# Design review: a helical minibinder for a Brevibacillus DUF3221 protein

The starting design was a 67-residue minibinder that laid two helices against a DUF3221 domain-containing protein from Brevibacillus.

Target sequence: MSTLKKTLILIIAALLITGCTTNHKDVEKQALTGYVTEKDFQKKGLLVIENDETKTSDENFYAAEWYFPKEEAVFLDSKGNNISYDEIEVGHTVSTWSTTPSAQSYPSGAELSKLVINEESKNPINQMDEKSAIQHAINYLKSKHDDGIIIKSASGQKDYWQIKATDYDHKKETNLQIHAQTGEVKEF

Starting binder sequence: SPEEEDEEEAKELREILRALMSMLMRMLREAKRALQSGEGDPEEIEAEMEMIQFQIRILKALYNYLQ

Predicted complex (target, then binder):
Amino acid sequence: MSTLKKTLILIIAALLITGCTTNHKDVEKQALTGYVTEKDFQKKGLLVIENDETKTSDENFYAAEWYFPKEEAVFLDSKGNNISYDEIEVGHTVSTWSTTPSAQSYPSGAELSKLVINEESKNPINQMDEKSAIQHAINYLKSKHDDGIIIKSASGQKDYWQIKATDYDHKKETNLQIHAQTGEVKEF
Amino acid sequence: SPEEEDEEEAKELREILRALMSMLMRMLREAKRALQSGEGDPEEIEAEMEMIQFQIRILKALYNYLQ
């Protein structure tokens, strides 16, 4: 693609959002609901990415945001009890509260004021919980590529979890089965 | 090579477009929340949501052009 066409696309995109962007105060608002897909232990970061059940648009787009806790950030479990950063695991479904994103990137970046672990849907048929299935899927996918991991959906079956995932560019669509007893990961 | 440079540039442009769509999606979430809570004028909020949805549609079309 010619450099002129690429420059024009960027100018059009910037003009579209710049002209219509509303100024908003540094107010803490509910931000995303989604899976925790990564942690940054040095910065106490949490990457949260929407999924098919929690995304706000019918478009094939999954908001993704790194959260870095404020000094007084509050972490709660599903019963409202205070928990620590270390108790938040990859595979948890969480809701976040933050100010306006500080980084205009994908994933974006924001300062976290509050996080709540949402109650996990239990699978009465098998013993592996959804969080554990997603951990297995993410560990497997990290061994395959470095282009980002979006967990689109997780469905519990009798003997396995079915997980649909993709990369940030939506070019590496993957369907996984996680064996509920062994944690063995297979692509299908 | 020219073809590898074109794909790298397209990938960079797609990354920028994803960032812009992410910002618009946050604005849309905030507008939906305001409408549900009864904060503000619902006609103004709905007009804002329509504009945001239109902008997302344009950015998605540009994104798909770069695939």

Helix 1 supplied most of the interface. Binder R14 and R18 formed salt bridges with target D169, while binder M21, S22 and M25 gathered around target F61. Helix 2 reached target E59 and D169, and both helices leaned on the target's hydrophobic N-terminal helix. All structures and binding effects here are computed and would need experiments to confirm them.

## 1. R18->W, L24->W, L66->M

Once R18->W, L24->W and L66->M were in the sequence, predicted affinity was far lower. Binder R18 had paired with target D169 and rested against Y106 and Y168, while the two leucines had touched the target's N-terminal region. The variant could not be placed reliably on the target, so the cause remained unclear. The starting design stayed the baseline.

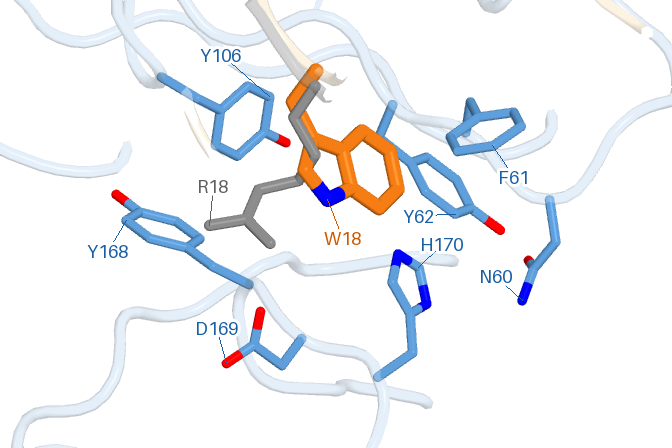
R18->W is shown near target Y106, Y168 and D169, with the old side chain gray, the new one orange and target residues blue. Throughout, dashed lines are the polar contacts of just the one model drawn; the text follows the consensus of the predictions, so the two can differ.

## 2. D6->V, Q67->I

For D6->V and Q67->I, the predicted binding verdict was neutral. Valine gave up the aspartate's hydrogen bond to target M1 and salt bridge with K6, while isoleucine settled against target K171. These changes may have offset each other or mattered little. Neither swap was kept.

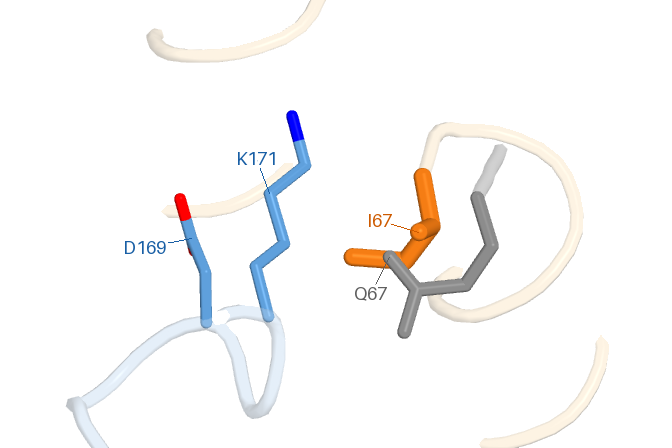
Q67->I is shown beside target D169 and K171.

## 3. A19->I, L20->M, R33->Q

After A19->I, L20->M and R33->Q, the binder was expected to bind tighter. Binder I19 offered target S105 a larger side chain, M20 reached target A13 as well as I17, and binder Q33 preserved the hydrogen bond to the target's Q30 backbone. Added nonpolar contact may have outweighed the loss of salt bridges to target K6. All three swaps entered the baseline.

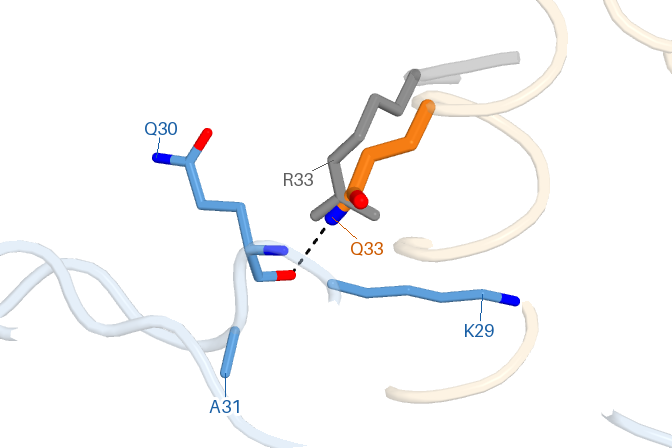
R33->Q is shown with target K29, Q30 and A31.

## 4. M25->L, Q53->E, I58->T

M25->L, Q53->E and I58->T in the binder strengthened modelled binding. Binder L25 stayed against target S57 and F61, trading T56 for A63. Binder E53 made no lasting contact, and T58 let go of target L16. Elsewhere, binder L28 met target S57 and binder Y63 hydrogen-bonded to the target's Y168 backbone, suggesting a better overall fit. The swaps were carried forward together.

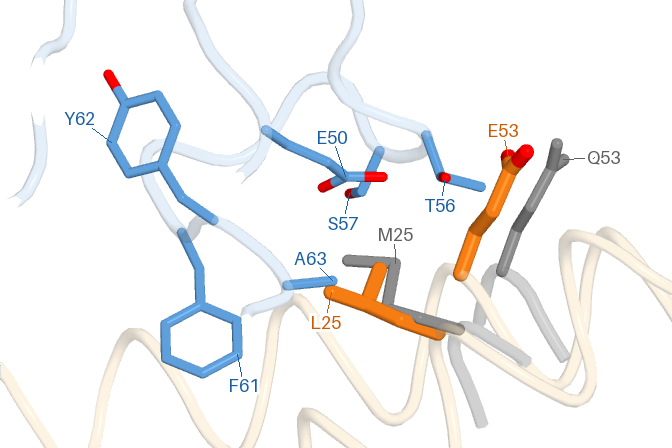
M25->L and Q53->E are shown with target T56, S57, F61 and A63.

## 5. R14->H, R18->I, Q67->W

Introducing R14->H, R18->I and Q67->W lowered the binder's predicted affinity. The arginines' salt bridges to target D169 disappeared, although binder H14 hydrogen-bonded to it. Binder I18 still touched target F61 and Y106 but not Y168, and binder W67 lost the glutamine's hold on target D169 and K171. Removing positive charge beside the aspartate was a plausible cause. The baseline was unchanged.

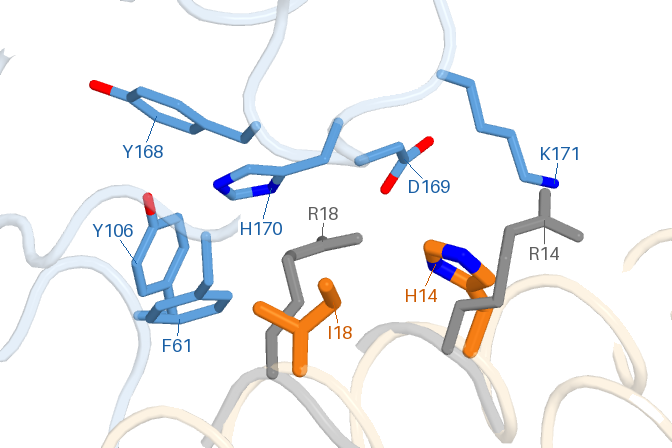
R18->I and R14->H are shown with target Y106, Y168, D169 and K171.

## 6. R57->K, Y63->H

The computed outcome of R57->K and Y63->H was a gain in binding. Binder K57 remained against target E59, and the smaller H63 stayed on target D169 without the tyrosine's hydrogen bonds. Those local changes did not explain the gain, but binder E53 now lay against target S57 and hydrogen-bonded to the D58 backbone, which may have helped. Both swaps joined the baseline.

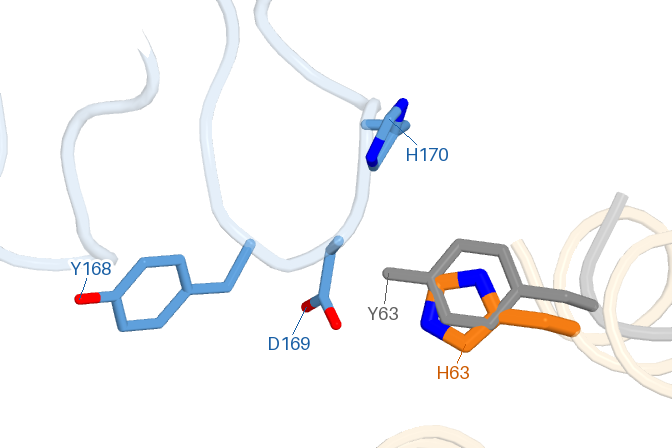
Y63->H is shown beside target Y168, D169 and H170.

## 7. M21->I, M23->A, L62->I

With M21->I, M23->A and L62->I in the sequence, expected affinity was lower. The new isoleucines kept their respective target partners, F61 and L8, but alanine only grazed target Q104, and binder E53 lost its bond to the target's D58 backbone. Either loss could have contributed, as could a stiffer, branched side chain against target F61. The swaps were dropped.

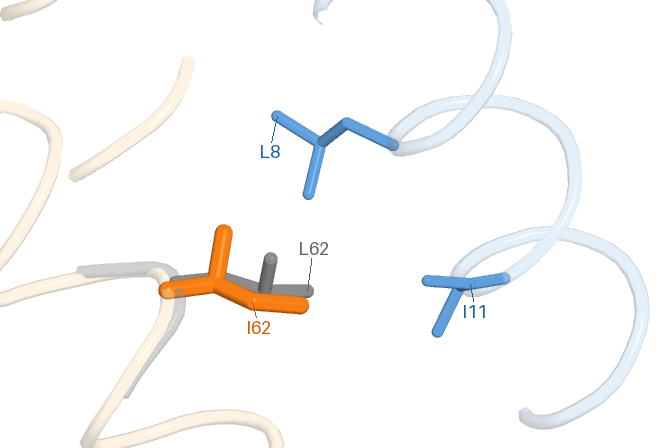
L62->I is shown with target L8 and I11.

## 8. L25->S

For L25->S, the computed binding verdict was favorable. Serine kept contact with target F61 while giving up S57 and A63, and binder R18 also left target F61. The contacts alone did not account for the improvement. A small polar side chain may suit the edge of this largely polar target loop better than leucine. S25 became part of the baseline.

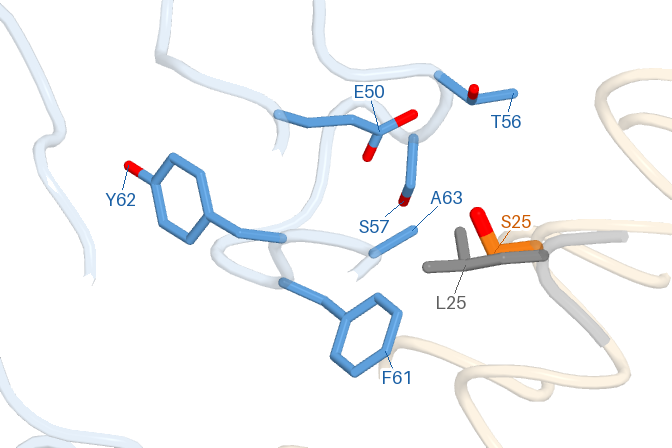
L25->S is shown with target S57, F61 and A63.

## 9. S22->K, E48->Q, K60->Y

After S22->K, E48->Q and K60->Y, the binder was predicted to bind more loosely. Binder K22 gained a salt bridge with target E65 and a hydrogen bond to S108, where serine had made only glancing contact. Binder Y60 exchanged the lysine's bond to the target's N60 backbone for bonds to the N60 and H170 side chains, and binder position 48 stayed unengaged. The added contacts left the loss unexplained, though burying polar groups can cost more than their bonds return. The baseline stood.

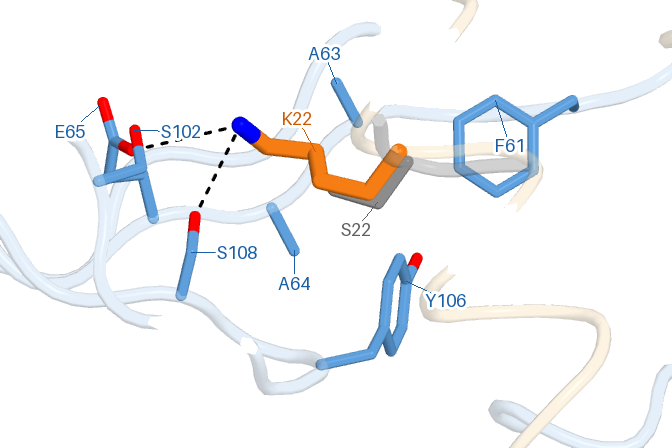
S22->K is shown with target A63, E65 and S108.

## 10. R29->E, E53->Y

R29->E and E53->Y in the binder greatly weakened predicted binding. Binder E53 had hydrogen-bonded to target S57 and the D58 backbone, whereas tyrosine merely brushed that loop. Binder E29 replaced the arginine's contact with target A31 by a hydrogen bond to T56. Losing the carboxylate's grip on the loop probably hurt, but the charge reversal at binder position 29 could also have contributed. Neither swap was retained.

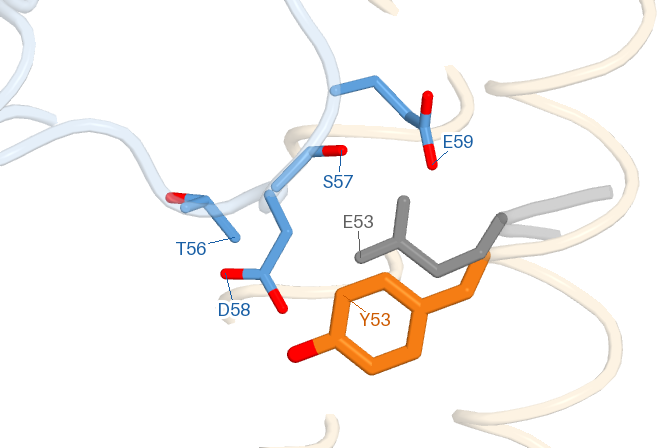
E53->Y is shown beside target T56, S57, D58 and E59.

## 11. M27->K, L62->I, Y65->A

Introducing M27->K, L62->I and Y65->A kept modelled affinity about the same. Binder position 27 shifted from target G19 to C20. Binder L62 and Y65 no longer engaged the target consistently, and their replacements at most skimmed target I9, which may explain the tolerance. The baseline did not change.

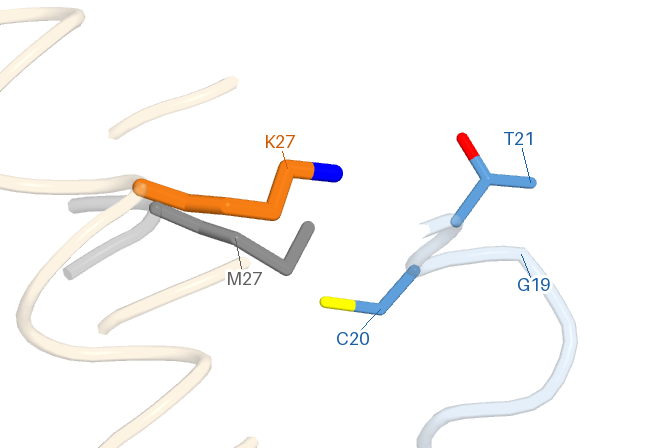
M27->K is shown with target G19, C20 and T21.

## 12. R29->S, E53->H

The predicted outcome of R29->S and E53->H was a loss of binding. Serine scarcely reached target A31, and histidine made none of the glutamate's hydrogen bonds to target S57 and D58. This echoed step 10, but both steps changed the same two binder positions, so their contributions could not be separated. The baseline kept R29 and E53.

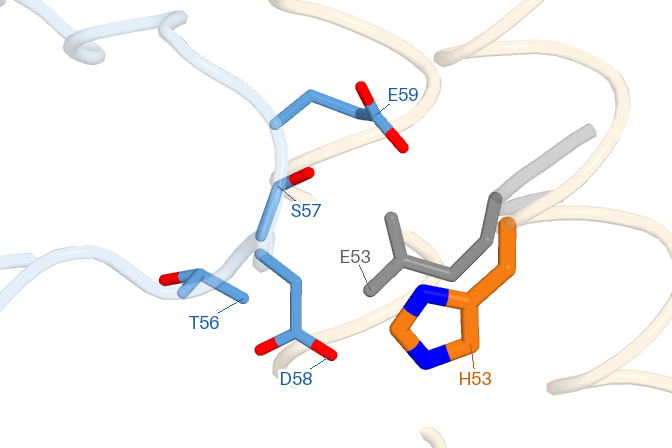
E53->H is shown beside target T56, S57, D58 and E59.

## 13. M21->R

Once M21->R was in the sequence, computed affinity was lower. Arginine still touched target F61 and added a hydrogen bond to the E59 backbone, but binder E53 lost its close fit against target S57 and its bond to the D58 backbone. Neutral, flexible methionine seemed the better partner for the aromatic ring, and it stayed in the baseline.

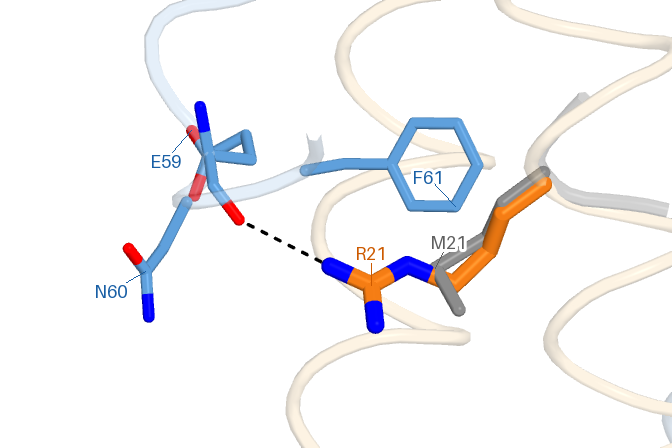
M21->R is shown with target E59, N60 and F61.

## 14. M21->R, Y65->W

For M21->R with Y65->W, the modelled binding verdict was unfavorable. Binder W65 reached target K5 and L8, where tyrosine had been disengaged. Binder R21 remained against target F61, while binder K60 lost its hold on target N60. Given step 13, arginine was the likelier liability, and tryptophan did not make up for it. Both swaps were set aside.

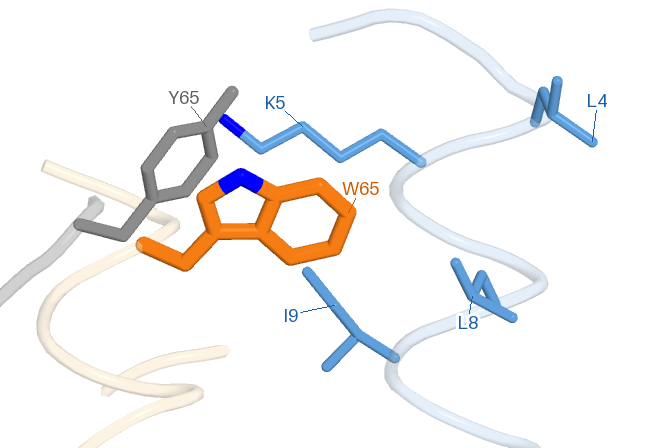
Y65->W is shown with target L4, K5, L8 and I9.

## 15. L13->M, E15->K, I45->T

After L13->M, E15->K and I45->T, the binder was expected to bind much as before. Binder M13 extended beyond target I9 to K6 and L10, while binder positions 15 and 45 stayed off the interface. Binder R18 gained a salt bridge with target D147. These additions brought no evident net benefit, and the swaps were not kept.

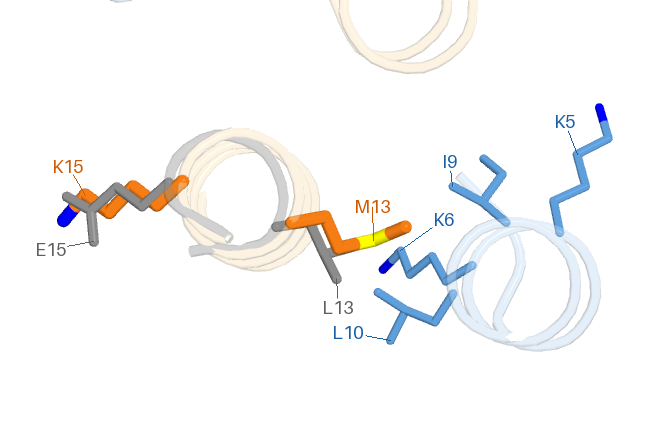
L13->M and E15->K are shown with target K6, I9 and L10.

## The resulting design and what the target wants

The best design came from step 8 and was predicted to bind far better than the start, with a confidently modelled interface. It carried A19->I, L20->M, M25->S, R33->Q, Q53->E, R57->K, I58->T and Y63->H.

Final binder sequence: SPEEEDEEEAKELREILRIMMSMLSRMLREAKQALQSGEGDPEEIEAEMEMIEFQIKTLKALHNYLQ

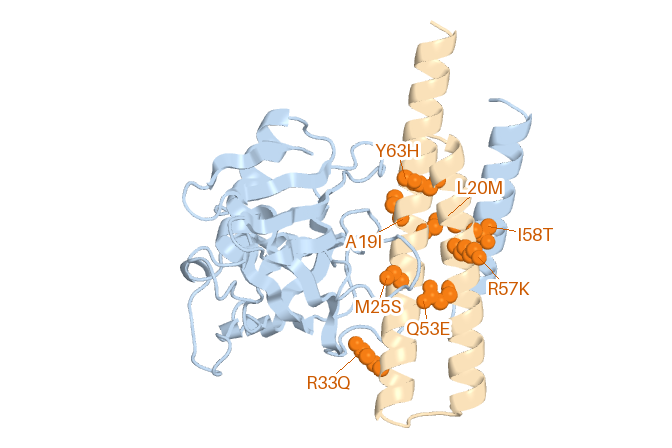
The final complex is shown with the target pale blue, the binder pale orange and side chains that differ from the start as orange spheres.

On helix 1, the predictions favored keeping binder R14 and R18 against target D169, with R18 also lying along target Y106 and Y168. Beside target F61, they favored flexible, nonpolar methionine at binder position 21 and small, polar serine at 25, the only preferences supported by single swaps.

On helix 2, they favored binder E53 accepting hydrogen bonds from target S57 and the D58 backbone despite nearby negative charge, with binder K57 and K60 along target E59 and N60. Binder I19 and M23 near target Q104, and binder R29 and Q33 along target A31 and Q30, extended the interface.

The predictions argued against removing both arginines at target D169, placing arginine at binder position 21, or replacing binder R29 and E53 together. Extra contact with the target's N-terminal helix showed no consistent predicted benefit, so preserving the fit to its loops appeared to matter more.